# Reading a Binder Interface on a DUF2528 Family Protein

## The surface being covered

The target is a DUF2528 family protein, and the sequence shown may be one domain of it. The binder, a 66-residue minibinder, covers a patch where two stretches of helix meet at a short loop. The patch mixes aromatic and other nonpolar side chains with acidic ones, and the loop offers its backbone as well. All structures and binding effects described here are computed; none has been measured.

Target sequence: MTIKRYKIERDWGEGQVQLEIDHSILTPELAAEINEFWTGADERLDAADDNPVLAVIKIAGAEFMGWVLDANSSYSTESMQREFDQLEGWPSPHGIRLVGWDDRPDLDSSLMQVEEIEVPHG

Starting binder sequence: NEAIRRVEALFPFPKSSPKVRRLREAAERFLDTGDPEPLREVSDEHGEPRYYDEALELLRPARAAQ

Co-folded model of the target and the binder:
Amino acid sequence: MTIKRYKIERDWGEGQVQLEIDHSILTPELAAEINEFWTGADERLDAADDNPVLAVIKIAGAEFMGWVLDANSSYSTESMQREFDQLEGWPSPHGIRLVGWDDRPDLDSSLMQVEEIEVPHG
Amino acid sequence: NEAIRRVEALFPFPKSSPKVRRLREAAERFLDTGDPEPLREVSDEHGEPRYYDEALELLRPARAAQ
């Protein structure tokens, strides 16, 4: 089966997006080309254990996560997909589809903590 | 230069963007003279001001080692 579903989440486990990847489209060769569009490609590959498909899945996850975490979010799966498909650096087709996400962090003010910090010298 | 490469990774610009050269030149200016202002300008234009502080954390040790 060439279509697989992935969960992408931050290290602290808060906020996640779910993507379906069509691996017949997002091949290692295409993923390598996508990863090379921006500077820092080698560093992204290193973090992904030299797997270009994994590197690209992480890039896409971060893009979608940015919209999910927007406090003014009225986004839908369809609107975020449209925005993603229009981003510079993503070919048409790319094989990446947003299928869902989990809850945003709870931003109720009662959960906030306040700490005075030292003003940097200078 | 390793510090410059790491700074470039903080600002994943399209490789065709003139900002790639501006960033490299700003980092080189800091390594050569200690002047951080060109780096701050590139970071502000990118809209990610926290990366300026991270870039300096990479560049300061490299400058001191020269």

On the target, Glu36 and Phe37 end one helix, Trp38, Thr39 and Gly40 form the loop, and Glu43 and Arg44 lie on the helix that follows. The starting binder meets them with helix 1 and the loop after it. Binder Arg5 forms a salt bridge with target Glu43. Glu8, Phe11 and Phe13 make hydrogen bonds to Thr39 through their own backbones. Pro14 rests against Phe37 and Trp38, and Lys15 pairs with Glu36. Val20, on helix 2, leans on Thr39.

Each trial below changes the parent sequence, the best design so far by prediction. Try answering each question before reading on.

## Helix 1 and the loop that follows

Trial 1. Would the Glu8→Gln + Phe11→Gln variant, changed at two helix 1 positions, outcompete the parent sequence for the target?

Result: No, plausibly it would lose; weaker binding is predicted, and the starting design remains the parent. Gln8 keeps the backbone hydrogen bond to target Thr39. At position 11 that bond disappears, leaving only slight contact with Thr39. Exchanging a large aromatic side chain for a polar one may contribute, but the two mutations are not separated.

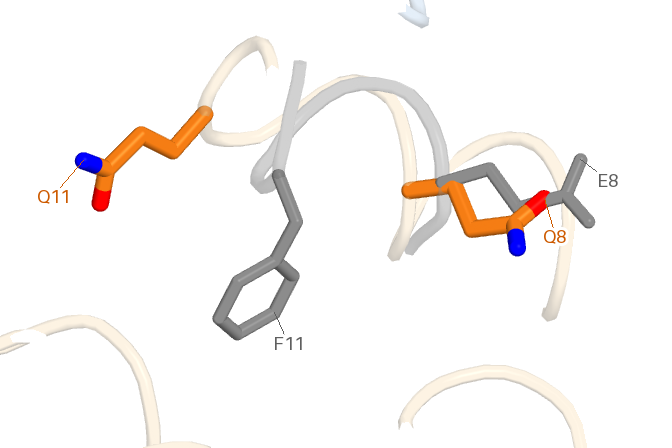
Close-up of Glu8→Gln + Phe11→Gln, old side chains gray and new ones orange; target residues are blue in these close-ups, but none is close enough to be drawn here. Throughout, dashed lines are the polar contacts of just the one model drawn; the text follows the consensus of the predictions, so the two can differ.

Trial 2. Thinking about Arg5→Lys + Lys15→Arg, one mutation on helix 1 and one in the loop. Worth it?

Result: Not for binding; no real change is expected, and the parent sequence stays. Lys5 loses the salt bridge to target Glu43 and keeps only a light touch. Arg15 keeps the salt bridge to Glu36, the side-chain hydrogen bond to that residue's backbone, and the backbone pairing with Phe37. It still rests on Trp38 and Thr39. Both mutations preserve positive charge, which probably helps explain the even result.

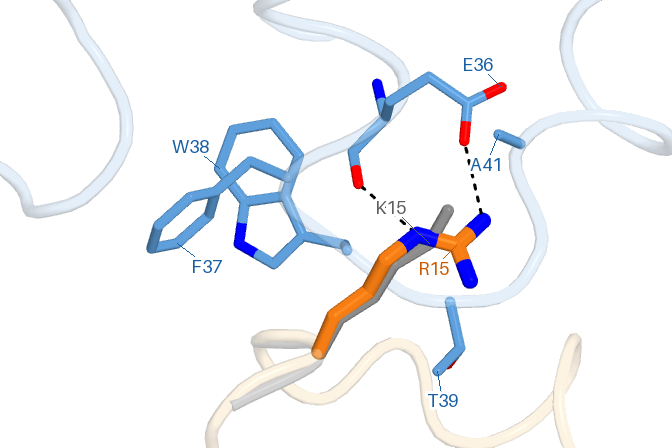
Close-up of Lys15→Arg, with target residues Glu36, Phe37, Trp38, Thr39 and Ala41.

Trial 3. Is Arg5→Asp + Glu8→Gln + Phe13→Pro + Lys15→Val a neutral change as far as binding goes?

Result: No, it's detrimental, with a large predicted loss; the parent sequence stays. The model offers no pose reliable enough to show new contacts. In the parent, Arg5 and Lys15 pair with target Glu43 and Glu36, while Phe13 bonds to Thr39 through its backbone. Asp5 brings negative charge toward Glu43 and Val15 has no charge for Glu36, a likely part of the problem. The four mutations cannot be ranked against one another.

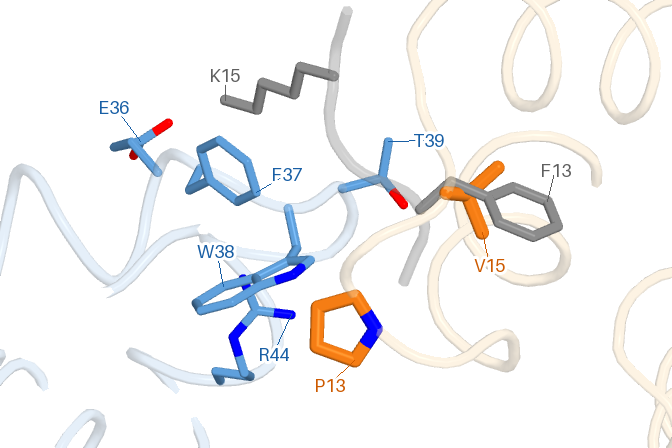
Close-up of Lys15→Val and Phe13→Pro laid onto the earlier design's pose, with target residues Glu36, Phe37, Trp38, Thr39 and Arg44.

## The loop beside Trp38, and helix 2

Trial 4. Gain, loss or no change from Pro12→Met + Val20→Ala, one in the loop and one on helix 2?

Result: Gain, and a large one by prediction; this variant becomes the parent sequence. Pro12 only grazes target Trp38, Thr39 and Arg44, whereas Met12 settles against Trp38, Arg44 and Ile59. Ala20 gives up most of Val20's contact with Thr39. Elsewhere, Ala9 gains contact with Gly40 and Phe11 loses its backbone hydrogen bond to Thr39. Methionine's longer nonpolar side chain plausibly suits Trp38 and Ile59, though the pair was tested only together.

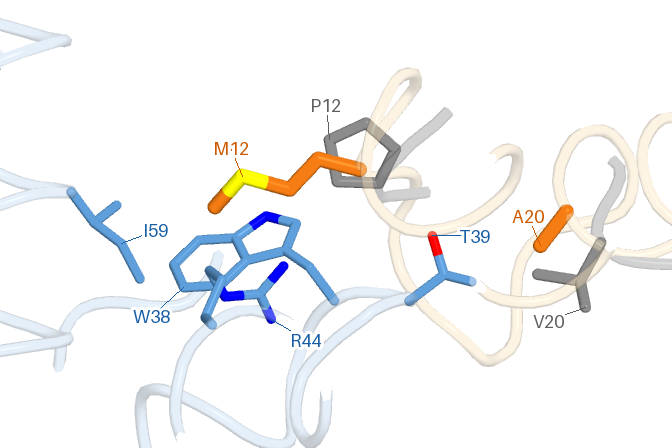
Close-up of Pro12→Met + Val20→Ala, with target residues Trp38, Thr39, Arg44 and Ile59.

Trial 5. Would the Glu8→Gln + Met12→Arg + Phe13→Tyr + Lys15→Leu variant outcompete the parent sequence?

Result: No, plausibly it would lose, and by a wide predicted margin; the parent sequence is unchanged. There is no dependable pose to compare. What is at stake is Met12's contact with target Trp38, Arg44 and Ile59, Lys15's pairing with Glu36, and the backbone bonds from Glu8 and Phe13 to Thr39. Arg12 would bring positive charge near Arg44, while Leu15 cannot answer Glu36's charge. Either may matter; the trial does not say which.

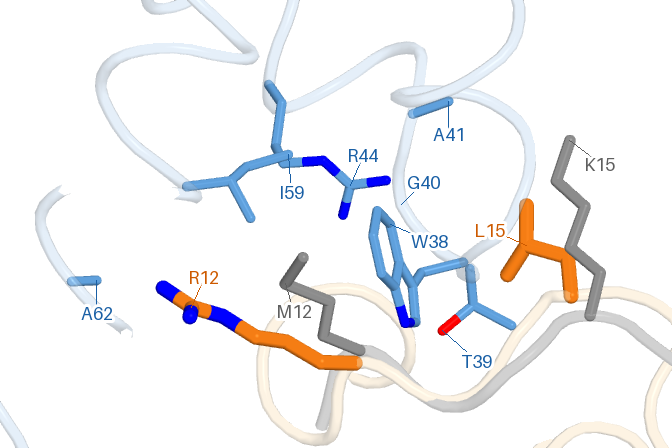
Close-up of Lys15→Leu and Met12→Arg laid onto the earlier design's pose, with target residues Trp38, Thr39, Gly40, Ala41, Arg44, Ile59 and Ala62.

## From the start of helix 1 to helix 3

Trial 6. Thinking about Glu2→Arg + Phe13→Val + Lys19→Ala + Arg22→Leu for the binder, spread over helix 1, the loop and helix 2. Worth it?

Result: Probably, yes. A plain gain in binding is predicted, and this variant becomes the parent sequence. Glu2 sits near target Glu43 with the same negative charge; Arg2 instead forms a salt bridge with it and lies against it. Val13 keeps both backbone hydrogen bonds to Thr39. Positions 19 and 22 have no steady target contact before or after. Replacing like charges with opposite ones is the clearest likely reason, but the other three mutations may also contribute.

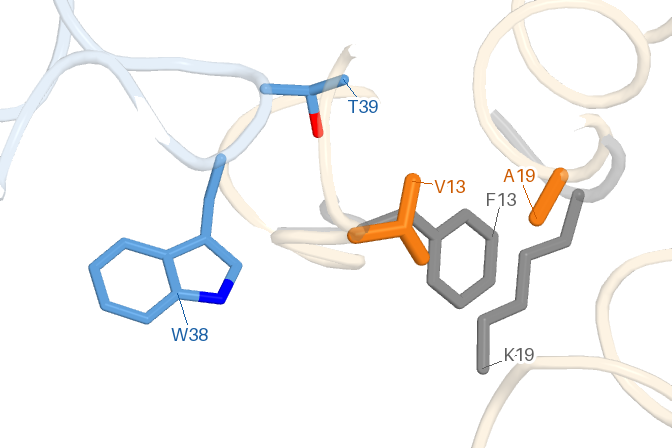
Close-up of Phe13→Val and Lys19→Ala, with target residues Trp38 and Thr39.

Trial 7. Is Ser43→Ala + His46→Tyr, both on binder helix 3, a neutral change as far as binding goes?

Result: Yes, neutral by prediction, so the parent sequence stays. Neither position has a steady target contact before or after mutation, which fits the outcome. Small shifts appear elsewhere: Lys15 gains a side-chain hydrogen bond to the backbone of target Glu36, and Arg2 no longer lies against Glu43.

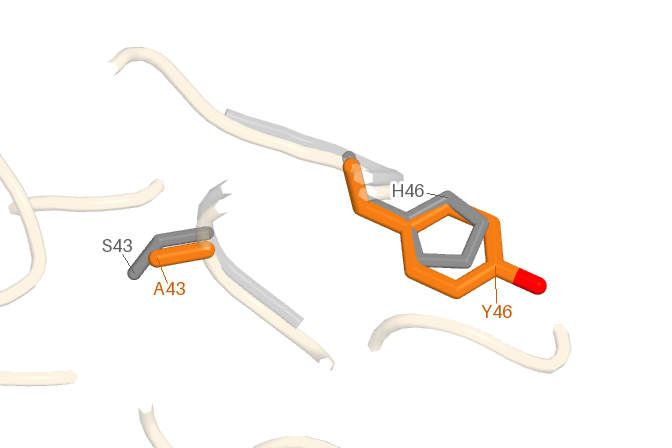
Close-up of Ser43→Ala + His46→Tyr, with no target residue close enough to be drawn.

## The loop against Phe37 and Trp38

Trial 8. Gain, loss or no change from Met12→Trp + Pro14→Met?

Result: Loss, predicted to be large; the parent sequence stays. No trustworthy pose emerges. The parent's Met12 touches target Trp38, Arg44 and Ile59, and its Pro14 rests on Phe37 and Trp38. Both replacements are nonpolar, so lost greasiness is not an obvious cause. Tryptophan's greater bulk may fit poorly where methionine sat, but Pro14→Met could be equally responsible.

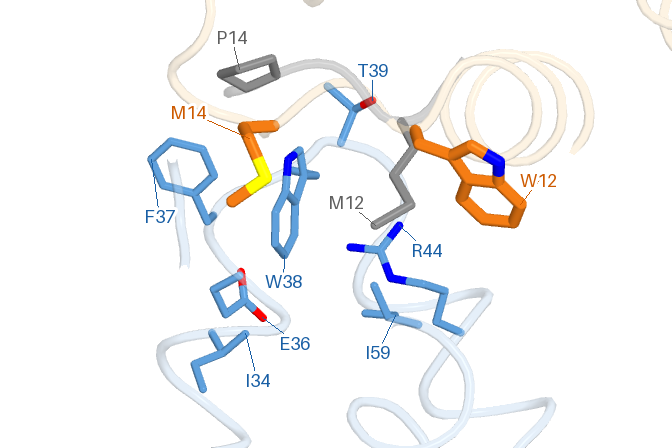
Close-up of Met12→Trp + Pro14→Met laid onto the earlier design's pose, with target residues Ile34, Glu36, Phe37, Trp38, Thr39, Arg44 and Ile59.

Trial 9. Would the Pro14→Ser + Lys15→Arg variant, changed at neighboring loop positions, outcompete the parent sequence?

Result: No, plausibly it would lose heavily, according to the prediction, and the parent sequence stays. New contacts cannot be read with confidence. Pro14 had covered target Phe37 and Trp38, while Lys15 had paired with Glu36 and touched Phe37, Trp38 and Thr39. Serine is smaller and more polar, so it probably offers those aromatic residues less. Arg15 preserves charge and was tolerated in Trial 2, but that was in a different parent.

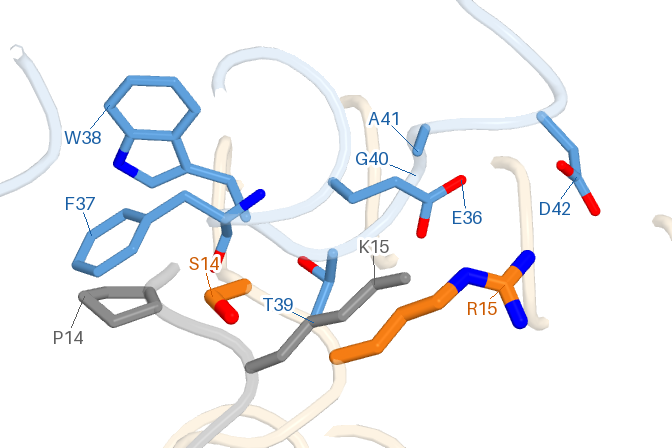
Close-up of Lys15→Arg + Pro14→Ser laid onto the earlier design's pose, with target residues Glu36, Phe37, Trp38, Thr39, Gly40, Ala41 and Asp42.

Trial 10. Thinking about Arg2→Asn + Pro14→Glu + Lys15→Arg + Ala20→Glu. Worth it?

Result: Probably not; binding is predicted to fall sharply, and the parent sequence stays. Again the new pose is too uncertain to interpret. The parent has Arg2 paired with target Glu43, Pro14 against Phe37 and Trp38, Lys15 paired with Glu36, and Ala20 just reaching Thr39. Asn2 lacks the charge to replace Arg2's salt bridge, a plausible cost. With four mutations made together, the share of each is unknown.

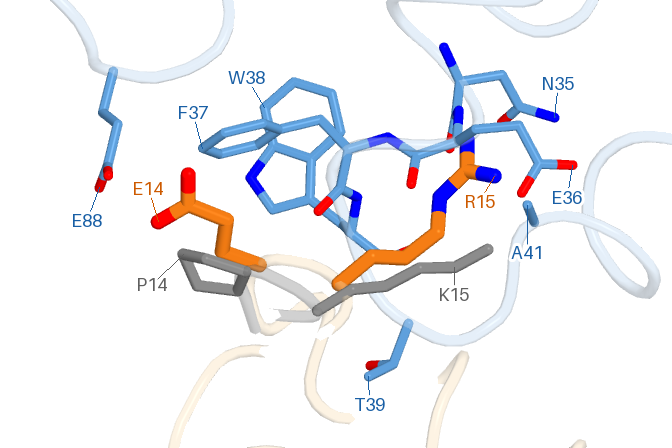
Close-up of Lys15→Arg and Pro14→Glu laid onto the earlier design's pose, with target residues Asn35, Glu36, Phe37, Trp38, Thr39, Ala41 and Glu88.

## The helix 1 face near Gly40 and Glu43

Trial 11. Is Arg2→Ser + Arg6→Ala + Ala9→Gln + Val13→Thr a neutral change as far as binding goes?

Result: No, it's detrimental, with a large predicted loss; the parent sequence stays. Ser2 loses all steady contact with target Glu43, and Ala6 loses Arg6's light touch there. Gln9 still meets Glu43 but no longer Gly40. Thr13 keeps the backbone bonds to Thr39, and Lys15 even gains a side-chain hydrogen bond to Glu36's backbone. Removing two positive charges near Glu43 is a reasonable partial explanation.

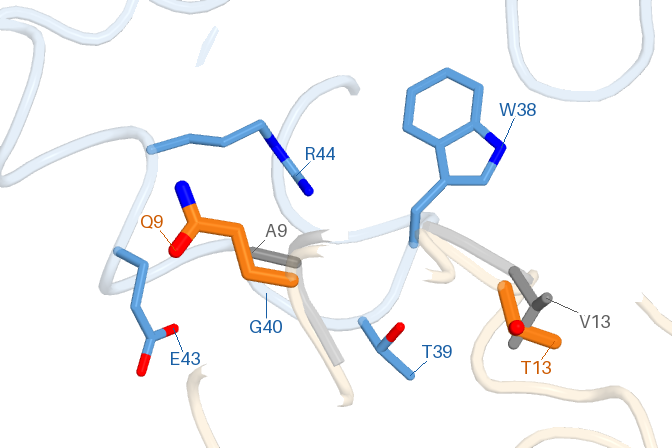
Close-up of Val13→Thr and Ala9→Gln, with target residues Trp38, Thr39, Gly40, Glu43 and Arg44.

Trial 12. Gain, loss or no change from Arg2→Leu + Glu8→Lys?

Result: Loss, again large by prediction; the parent sequence stays. Leu2 has no steady contact, so the salt bridge to target Glu43 is gone. Lys8 keeps both the backbone hydrogen bond to Thr39 and the contact with that residue, while Ala9 loses Gly40. Leucine's lack of charge probably matters at position 2, but the effect of reversing the charge at position 8 cannot be separated.

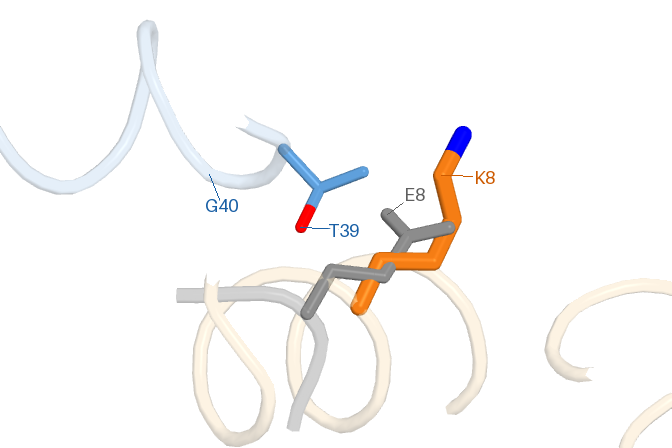
Close-up of Glu8→Lys, with target residues Thr39 and Gly40.

Trial 13. Would the Arg2→Lys + Arg6→Leu + Ala9→Val + Met12→Glu variant outcompete the parent sequence?

Result: No, plausibly it would lose, with a large predicted drop; the parent sequence stays. Yet many contacts survive. Lys2 keeps the salt bridge to target Glu43, Leu6 still touches that residue lightly, and Val9 still meets Gly40 and Glu43. Glu12 gains a salt bridge with Arg44 and keeps Trp38 but loses Ile59; Lys15 gains a hydrogen bond to Glu36's backbone. A charged side chain may suit nonpolar Ile59 poorly, but the contacts do not fully explain so large a fall.

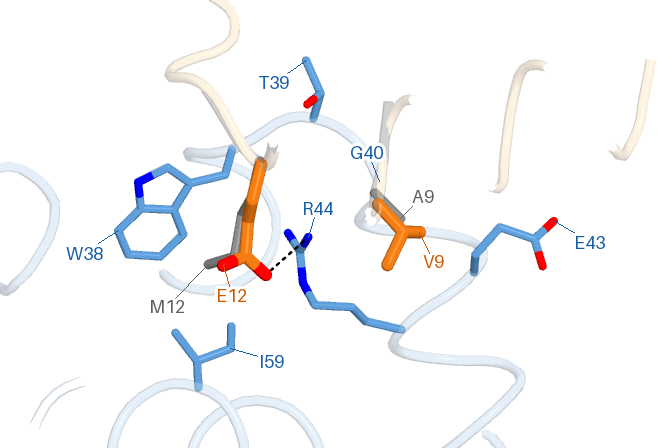
Close-up of Met12→Glu and Ala9→Val, with target residues Trp38, Thr39, Gly40, Glu43, Arg44 and Ile59.

Trial 14. Thinking about Arg5→Pro + Glu8→Asp + Met12→Leu + Lys15→Arg. Worth it?

Result: Probably not; a large fall in binding is predicted, and the parent sequence stays. Pro5 keeps the same light contacts with target Gly40 and Glu43, and Asp8 keeps those with Thr39. Leu12 holds Trp38 and Ile59 but loses Arg44, perhaps because it is shorter than methionine. Arg15 keeps its salt bridge and backbone pairing and gains a side-chain bond to Glu36's backbone, but no longer rests on Phe37, Trp38 or Thr39. Arg2 also loses its packing against Glu43.

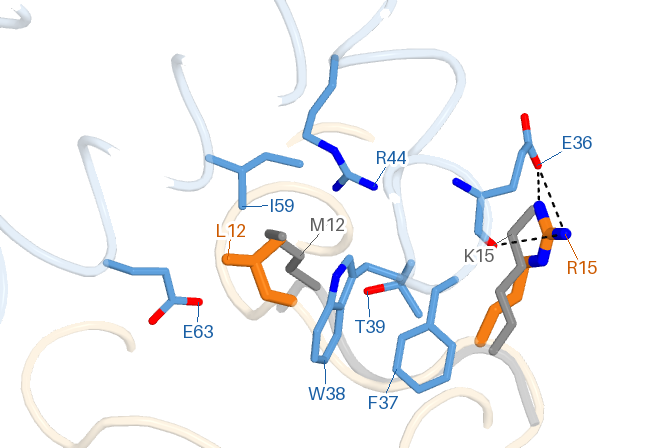
Close-up of Lys15→Arg and Met12→Leu, with target residues Glu36, Phe37, Trp38, Thr39, Arg44, Ile59 and Glu63.

Trial 15. Is Arg6→Ala + Ala9→Leu + Pro14→Val + Lys15→Arg a neutral change as far as binding goes?

Result: No, it's detrimental, and the predicted loss is large; the parent sequence stays. The pose is too unsure to give new contacts. In the parent, Ala9 fits against target Gly40 and Glu43, Pro14 covers Phe37 and Trp38, Lys15 pairs with Glu36, and Arg6 lightly touches Glu43. Leu9 is bulkier than alanine and may crowd its surroundings, though any of the four could contribute.

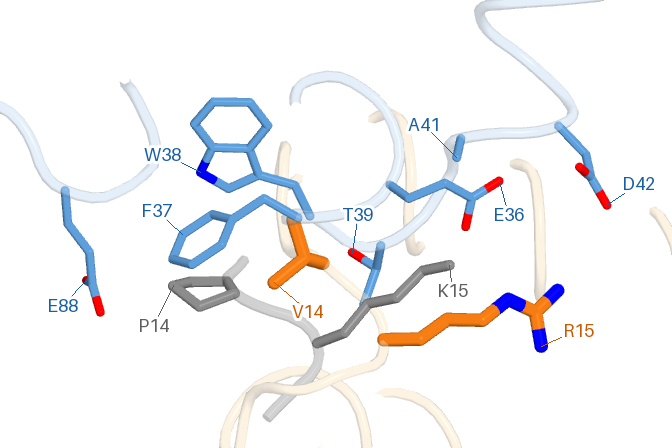
Close-up of Lys15→Arg and Pro14→Val laid onto the earlier design's pose, with target residues Glu36, Phe37, Trp38, Thr39, Ala41, Asp42 and Glu88.

Trial 16. Gain, loss or no change from Glu8→Leu + Ala9→Met, side by side on helix 1?

Result: Loss, and a large one by prediction; the parent sequence stays. Leu8 keeps its contacts with target Thr39, and Met9 keeps Gly40 and Glu43. The visible damage is elsewhere: Arg2 loses both its salt bridge and its packing with Glu43, and Lys15 loses Phe37. The larger Met9 may disturb Arg2's approach to Glu43, but Glu8→Leu changed at the same time.

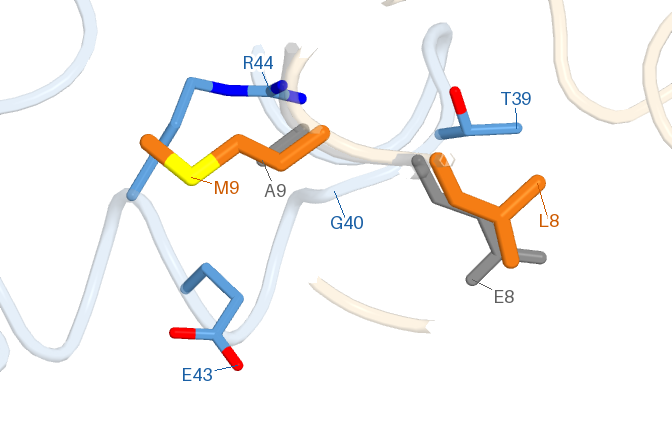
Close-up of Ala9→Met + Glu8→Leu, with target residues Thr39, Gly40, Glu43 and Arg44.

## The best design and what this target wants

The best design is the parent sequence set by Trial 6. It carries Glu2→Arg, Pro12→Met, Phe13→Val, Lys19→Ala, Val20→Ala and Arg22→Leu, and its binding is predicted to be far better than the starting design's.

Final binder sequence: NRAIRRVEALFMVPKSSPAARLLREAAERFLDTGDPEPLREVSDEHGEPRYYDEALELLRPARAAQ

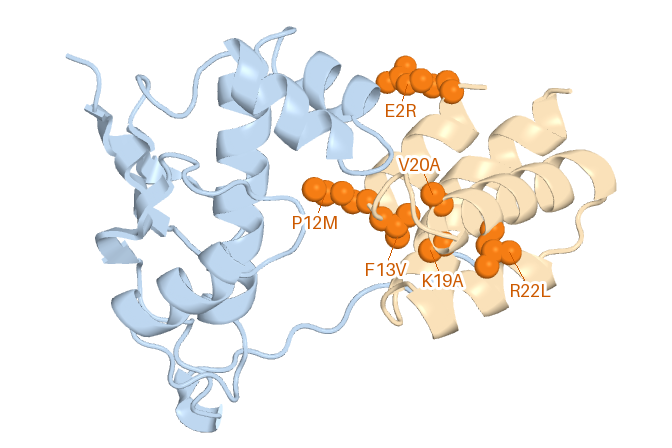
The whole final complex, target pale blue and binder pale orange, with the side chains that differ from the start as orange spheres.

The predictions favor positive charge at binder position 2, facing target Glu43. Arginine arrived with a gain, while asparagine, serine and leucine all appeared in losing sets. Lysine kept the salt bridge, but its set lost too, so its own effect is unknown.

Position 12 appears to want a flexible, nonpolar side chain that reaches Trp38, Arg44 and Ile59. Methionine is the best seen; arginine, tryptophan, glutamate and leucine all came with large predicted losses, though never alone. Next door, proline at 14 is the safest choice beside Phe37 and Trp38, since every set replacing it fell sharply.

At position 15, keep a positive charge for Glu36. Lysine is the safer option: arginine was tolerated once in the starting design, but later appeared only in losing combinations.

Position 9 favors small alanine beside Gly40 and Glu43, as every set with a larger residue there lost. Position 13 works mainly through its backbone: phenylalanine, valine and threonine all keep the bonds to Thr39. Position 8 also keeps its backbone bond through several changes, yet every set altering Glu8 lost, so leaving it alone is prudent. Helix 3 positions 43 and 46 look free to vary, at least for the pair tested.

Above all, avoid uncharged or acidic residues where the binder meets Glu36 and Glu43, and be wary of changing several contact positions at once: it risks the interface and hides which mutation did the harm.